Shaping a nanobody against an actinomycete acyl-CoA dehydrogenase

The surface this nanobody covers is mostly helical and is assembled from stretches near both ends of the target chain, with small and hydrophobic side chains interspersed among charged ones. The target is an acyl-CoA dehydrogenase from Actinomycetota, possibly just one domain of it. All structures and binding changes here are computed, and none has been checked by measurement.

Target sequence: MTLTELQPEPVELLGAACSRATSLIGPDLAALVSARITATLSGVPSTLDGDGLDDRDRDCLALVDQMLIDVASVSDATVASAARHFDSGGLSDFVTATYVTEARIRLGIAADLLLGGMA

Starting nanobody: QVQLVESGGGLVQAGGSLRLACIASGRHFSLYSMAWFRQAPGKEREFVAAILWIGGRTYYGESVKGRFTISRDNAKNTVYLQMNRLKPEDTAVYFCAASLSSGLLVLLPGLFDFWGQGTQVTVSS

Predicted structure:
Amino acid sequence: MTLTELQPEPVELLGAACSRATSLIGPDLAALVSARITATLSGVPSTLDGDGLDDRDRDCLALVDQMLIDVASVSDATVASAARHFDSGGLSDFVTATYVTEARIRLGIAADLLLGGMA
Amino acid sequence: QVQLVESGGGLVQAGGSLRLACIASGRHFSLYSMAWFRQAPGKEREFVAAILWIGGRTYYGESVKGRFTISRDNAKNTVYLQMNRLKPEDTAVYFCAASLSSGLLVLLPGLFDFWGQGTQVTVSS
């Protein structure tokens, strides 16, 4: 069984959600978030451009890191540091984008495990 | 915003070769998995090849395996498709695409965030 044989409508809808999330937060931040989540879930150190991150990038990635550990324990200070970079509703958009990005990455890991053998 | 521009398409006789290039604008090209898809008239878009951002692993569609080679140059923000031993069945519009996905998800066009306009490849018999 291959991914093309499954043709699953939920995968297409997830793709649309991820494209919308990228549009909402911008492709640069979306790429950084995706790379950070991938590194964390794969158990490898995150690699980033040495001098390519600004304060917004760092504050947002710190929030992502805490969300991946335990969202219920995210500190007010971590939330505030990220929130200062967004207007009304922007932090909510960022948090939503982070979750749909994580879902796509976890689906990729699961697909490789369950449908592996294509490589 | 990420924009993808394909080049290198054209008319070639069966058995010939072409090399497609796709240049990406924007930052963090090295964090995107890149792929080529193709679409012949009246057919569904078909996966051709992908190169993952992490580890550089490659995947190929069964109909092109052994004949096509995907590669990337992160310093030039460019992905390439070397197409050898071309057949009339390879005639299609070839699209470059970029995704933040990895693994087998790069076979699915619905999970690609950015697409080029396409370049026509025509293989005469």
């Amino acid at each position: 069984m291959t991914l093309t044989e499954l043709q699953p409508e939920p995968v297409e809808l997830l793709g649309a959600a991820c494209s919308r999330a990228t549009s909402l937060i911008g492709p640069d931040l979306a790429a950084l978030v995706s790379a950070r989540i991938t590194a964390t879930l794969s158990g490898v150190p995150s690699t980033l451009d040495g001098d390519g991150l600004d304060d917004r990038d760092r504050d947002c990635l710190a929030l992502v890191d805490q969300m991946l550990i335990d969202v219920a324990s995210v500190s007010d200070a971590t939330v505030a540091s990220a929130a200062r970079h967004f207007d009304s509703g922007g932090l909510s958009d960022f948090v939503t984008a982070t979750y749909v990005t994580e879902a796509r990455i976890r689906l990729g890991i699961a697909a490789d495990l369950l449908l592996g053998g294509m490589a | 915003q990420v924009q993808l521009v394909e080049s290198g398409g054209g008319l070639v006789q069966a058995g010939g070769s072409l090399r497609l290039a796709c240049i990406a604008s924007g930052r963090h090209f090295s964090l995107y998995s890149m792929a080529w898809f193709r679409q012949a008239p009246g057919k569904e878009r078909e996966f051709v090849a992908a190169i993952l951002w992490i580890g550089g692993r490659t995947y190929y569609g069964e109909s092109v395996k052994g004949r096509f080679t995907i590669s990337r140059d992160n310093a030039k923000n460019t992905v390439y498709l070397q197409m050898n031993r071309l057949k009339p069945e390879d005639t299609a519009v070839y699209f470059c695409a970029a995704s933040l996905s990895s693994g087998l998800l790069v076979l699915l066009p619905g999970l690609f965030d950015f697409w080029g306009q396409g370049t026509q490849v025509t293989v005469s018999s």

Numbering runs sequentially along each chain and follows no antibody scheme. At the start, the binder's CDR1 lies against target D28, A31, L32 and A35, and W53 of CDR2 rests on target A35 and T38. CDR3 spreads several leucines over the surface, pairs its D113 with target R104, and sets F114 against target T22 and P27. Each design is made from, and compared with, the best one so far, which I call the reference. Substitutions are always in the binder.

L100E is predicted to be severely damaging. In the reference, this CDR3 leucine lies against target A30, A31 and S34, and its backbone hydrogen bonds to S34. The glutamate design has no reliable bound model, so its contacts are unknown. A likely problem is that a carboxylate pressed against alanines gives up water and gets little in return.

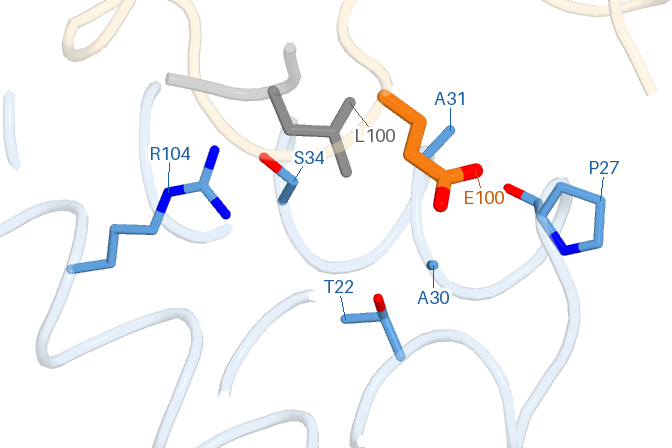
L100E, with the old side chain in gray, the new one in orange, and target residues including A30, A31 and S34 in blue. Dashes in these pictures mark polar contacts in a single prediction; some don't hold up in repeat predictions, and the text doesn't count them.

L105R/G110S is expected to be a far weaker binder. Both positions are in CDR3: L105 sits against target L107 and G108, while G110 only grazes target G15. The variant cannot be placed with confidence. Arginine seems a poor match for the nonpolar patch under L105, but the two substitutions cannot be separated here.

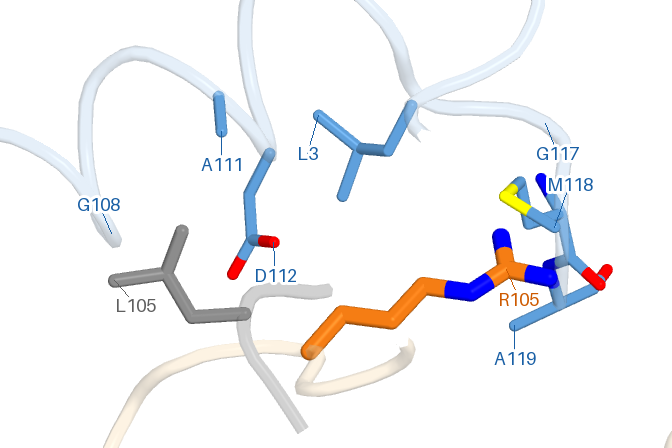
L105R laid onto the earlier design's pose, with target G108, A111 and D112.

With L105G/L108S, predicted affinity is much lower. This strips the side chain that covers target L107 and G108 and turns the CDR3 leucine touching target L3 into a small polar residue. Again no dependable complex emerges, plausibly because so much hydrophobic surface is gone.

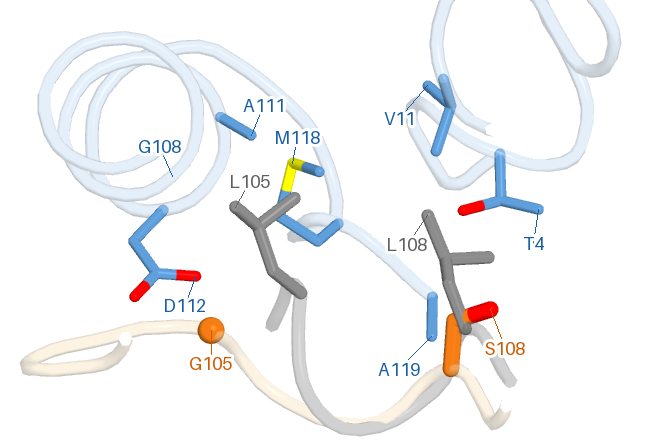
L105G/L108S with target T4, V11, G108 and A111.

L105G alone is predicted to be highly deleterious, and its binding mode is also uncertain. Losing this leucine is therefore enough, without any change at 108. Target G108 has no side chain and presumably leaves room on the helix for leucine to fill, whereas a glycine in the binder fills nothing and loosens the loop.

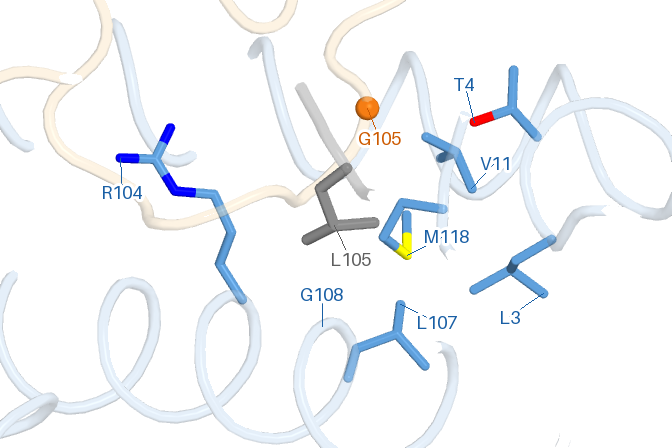
L105G with target R104, L107 and G108.

R57L/G110R is predicted to bind far more weakly. R57, in CDR2, has no lasting contact with the target, and G110 is only just within reach of target G15. A bulky arginine at that close approach is my suspect, although this is a guess given the paired substitutions and the lack of a trustworthy model.

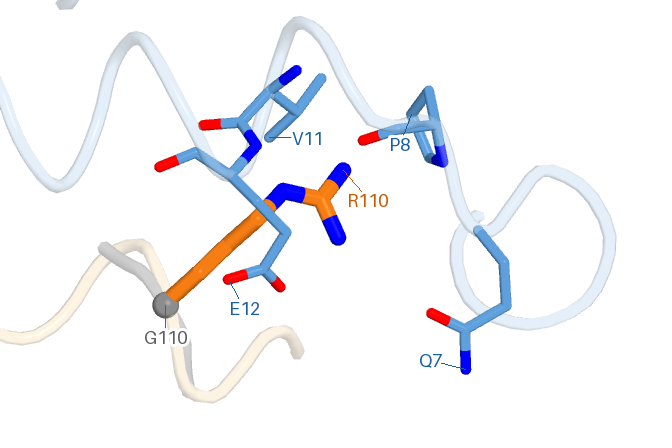
G110R laid onto the earlier design's pose, with target Q7, P8, V11 and E12.

For G103R, predicted affinity is sharply lower. This CDR3 glycine brushes target D112, so arginine might look like an easy route to a salt bridge, yet the variant finds no convincing placement. The faint original contact does not explain this. The loop may need glycine's backbone freedom, or there may be no room for arginine.

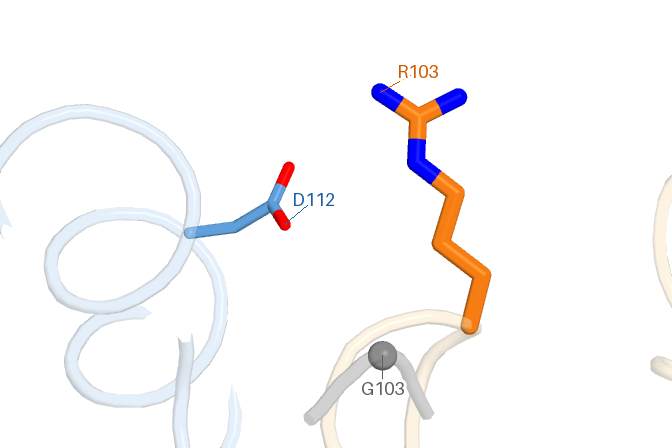
G103R with target D112.

S99T is predicted to be advantageous. Serine at this CDR3 position hardly reaches target R104, whereas threonine hydrogen bonds to it. Threonine keeps the hydroxyl and adds a methyl branch that may hold it in a useful orientation. The rest of the interface shifts too: binder L108 picks up target T4 and V11, and binder L111 picks up target L14. Meanwhile binder R27, H28 and Y59 lose their contacts with target D28, A31 and A119, respectively. This design becomes the reference.

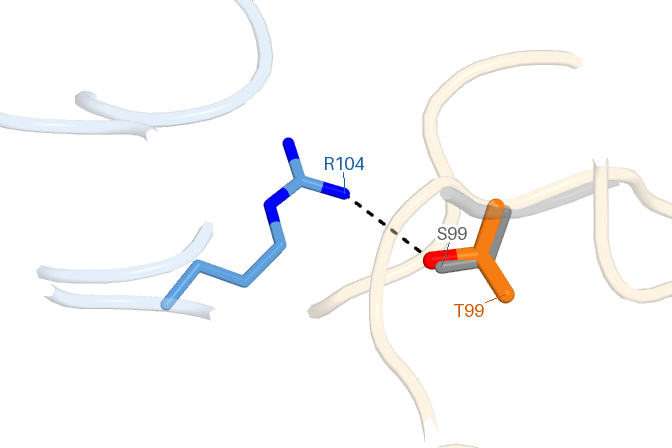
S99T with target R104.

L105V/D113R is expected to be a much weaker binder. Valine shortens the side chain lying on target L107 and G108, and arginine puts a positive charge where the binder had a salt bridge to target R104. Either could account for the result, and there is no reliable model to help decide.

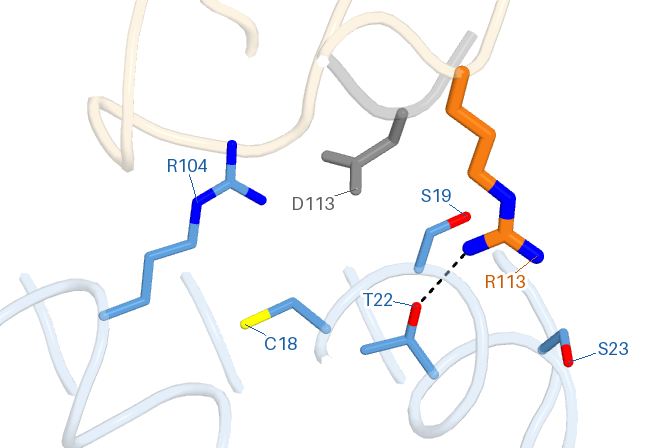
D113R with target S19, T22 and R104.

H28Y/G110N is predicted to bind more tightly. In CDR1, tyrosine lies on target D28 and L32 just as histidine does, perhaps covering them better with its larger ring. Asparagine at 110 skims target V11 and E12 as well as G15, while binder L108 and L111 lose touch with V11. These contacts do not clearly explain the gain or assign it to either substitution. Both are carried into the new reference.

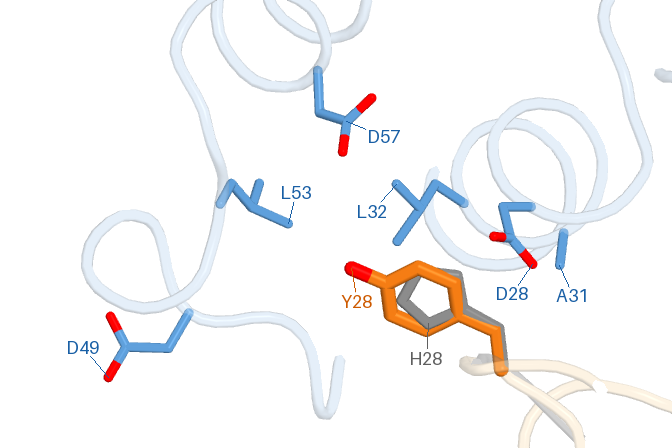
H28Y with target D28, A31 and L32.

L31K is predicted to be neutral. The CDR1 leucine touches target A31, L32 and A35, and lysine keeps the alanines while letting go of L32. Its hydrocarbon stem can probably stand in for leucine while the charged tip stays in water. The reference retains L31.

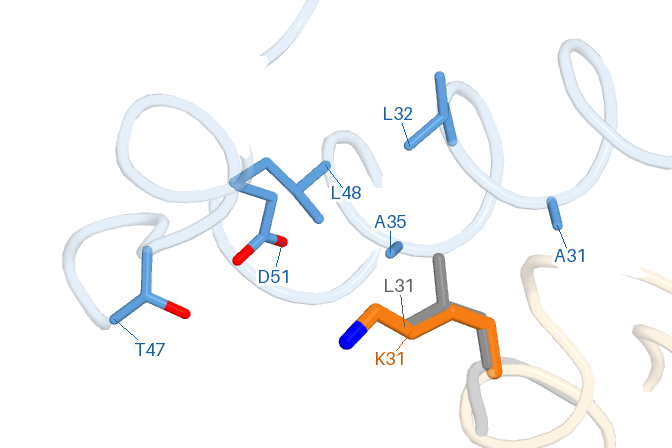
L31K with target A31, L32 and A35.

S101G/L104F is predicted to be strongly deleterious. At binder position 104 in CDR3, phenylalanine keeps leucine's backbone hydrogen bond to target D112 and its packing on D112 and L115, and extends to A111, G116 and A119. However, glycine at 101 cannot make serine's hydrogen bond to target R104, and the bond from binder T99 to that arginine disappears too. Wider coverage evidently does not guarantee a better prediction. I suspect the lost bonds, but neither substitution is tested alone.

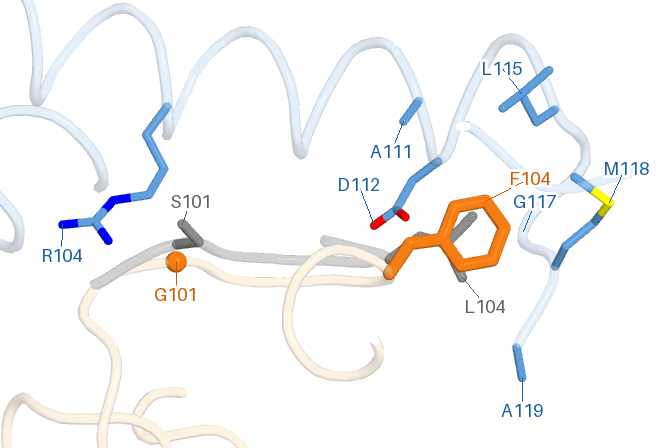
S101G/L104F with target R104, A111, D112 and L115.

L100S/D113E has lower predicted affinity. Serine trades leucine's packing on target A30, A31 and S34 for hydrogen bonds to S34 and R104. Glutamate preserves the salt bridge to target R104 but drops aspartate's hydrogen bond to target T22, and binder T99 again loses R104. One reading, consistent with L100E, is that polar bonds are a poor replacement for nonpolar cover at 100.

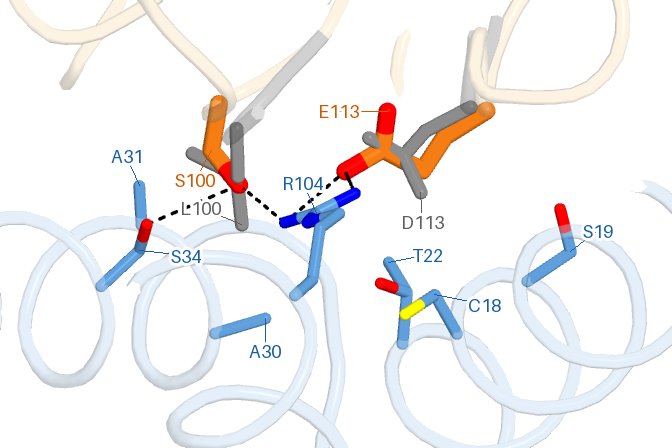
L100S/D113E with target T22, A30, A31, S34 and R104.

Y59K/S101W is expected to be a weaker binder. Neither residue at 59, in CDR2, holds a steady contact. Tryptophan at 101 spreads across target L14, G15, C18, R104 and L107, but gives up serine's hydrogen bond to R104. Despite some new contacts nearby, binder T99, L105 and L111 lose their holds on target R104, G108 and L14, respectively. The large ring may be displacing its neighbors.

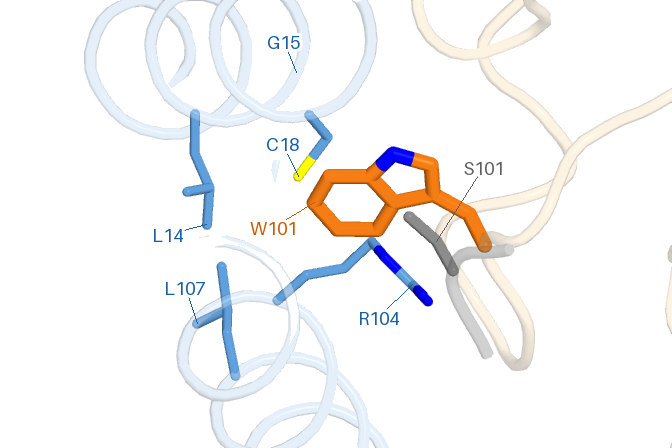
S101W with target L14, G15, C18, R104 and L107.

R57K is predicted to be tolerated, with essentially no change. Neither side chain engages the target consistently and the charge is conserved, so there is little to gain or lose. R57 stays in the reference.

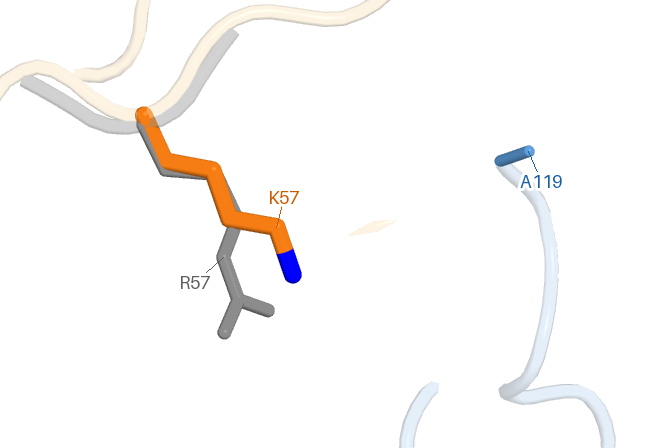
R57K with target A119.

L104W/N110S is predicted to bind more weakly. Tryptophan retains the backbone bond and packing at target D112 and reaches A119, but it leaves L115. Serine at 110 settles against target E12. Losing the leucine-to-leucine contact is a plausible cost, though the serine may also contribute.

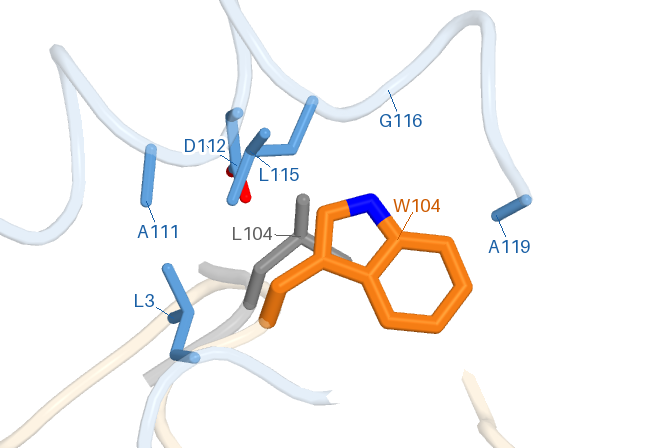
L104W with target D112, L115 and A119.

With N110A/D113E, predicted affinity is higher. Alanine rests on target V11 and E12, which asparagine only skims, and binder L108 and L111 both regain V11. Glutamate again keeps the salt bridge to target R104 without the bond to T22. The small methyl group may let the loop sit closer to the helix, although the credit belongs to the pair. Since D113E is compatible with a gain, L100S looks the likelier liability in the earlier pairing. This design takes over as the reference.

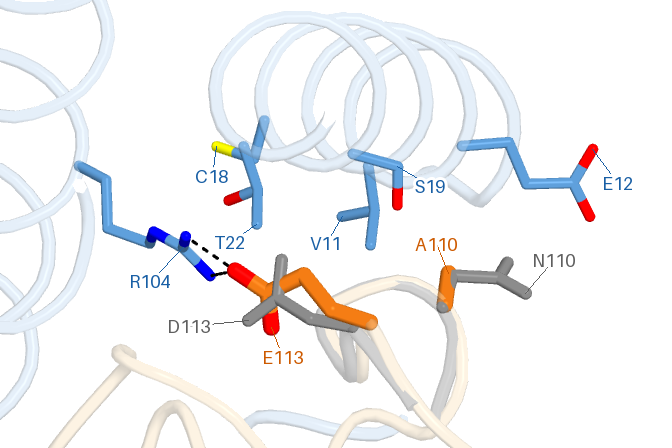
N110A/D113E with target V11, E12, T22 and R104.

Y32L/L104H is predicted to be damaging. In CDR1, Y32 hydrogen bonds to the backbone of target P27 and lies against A31, and leucine maintains neither contact. Histidine at 104 keeps the backbone bond to target D112, adds another hydrogen bond to it and touches G116, but loses L115. The added bond apparently does not make up for the combined losses.

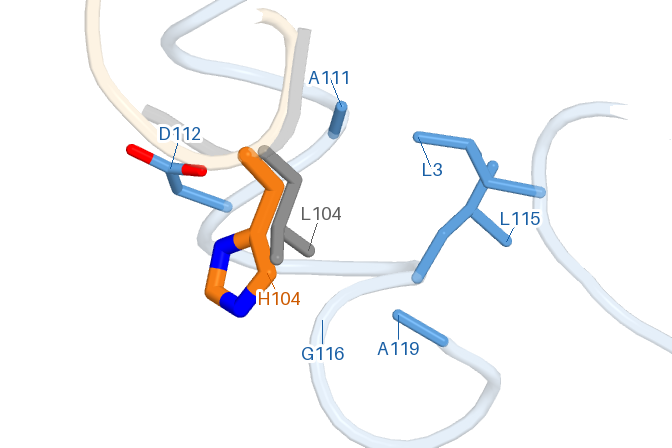
L104H with target D112, L115 and G116.

The best design overall is thus the N110A/D113E reference. Relative to the start it carries H28Y/S99T/G110A/D113E, has a confidently modelled interface, and is predicted to bind far more tightly.

Final nanobody: QVQLVESGGGLVQAGGSLRLACIASGRYFSLYSMAWFRQAPGKEREFVAAILWIGGRTYYGESVKGRFTISRDNAKNTVYLQMNRLKPEDTAVYFCAATLSSGLLVLLPALFEFWGQGTQVTVSS

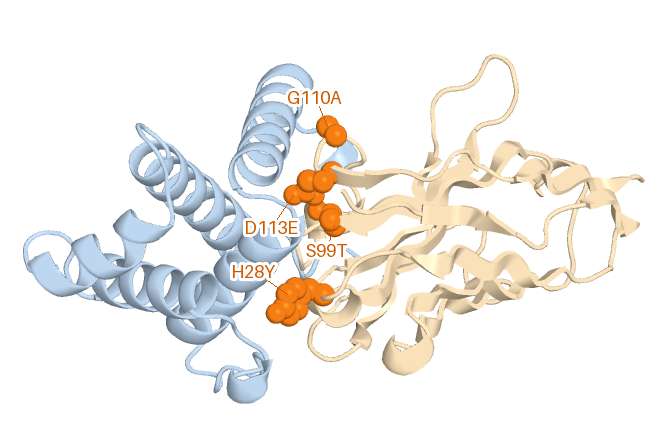
The whole final complex, with the target in pale blue, the binder in pale orange, and the side chains that differ from the start as orange spheres.

The predictions favor a binder that surrounds target R104 with small hydroxyl groups and an acid: T99, S101, and glutamate or aspartate at 113. Around that polar center they favor leucines, with binder L100 on target A30, A31 and S34, and binder L105 on target L107 and G108, both supported by single substitutions. Binder L104 on target D112 and L115 also appears preferable to a ring, though its replacements all come paired with other changes. Near target V11 and E12, the preferred arrangement is alanine at binder 110 flanked by L108 and L111. In CDR1, the best model has Y28 over target D28 and L32 and Y32 bonded to the target backbone, while 31 accepts leucine or lysine.

The predictions argue against a charge at binder 100, loss of the leucine at 105, and arginine in place of G103. More tentatively, they also disfavor arginine at 110 or 113 and any replacement that sacrifices the hydroxyl at 101, even one that covers more of the target.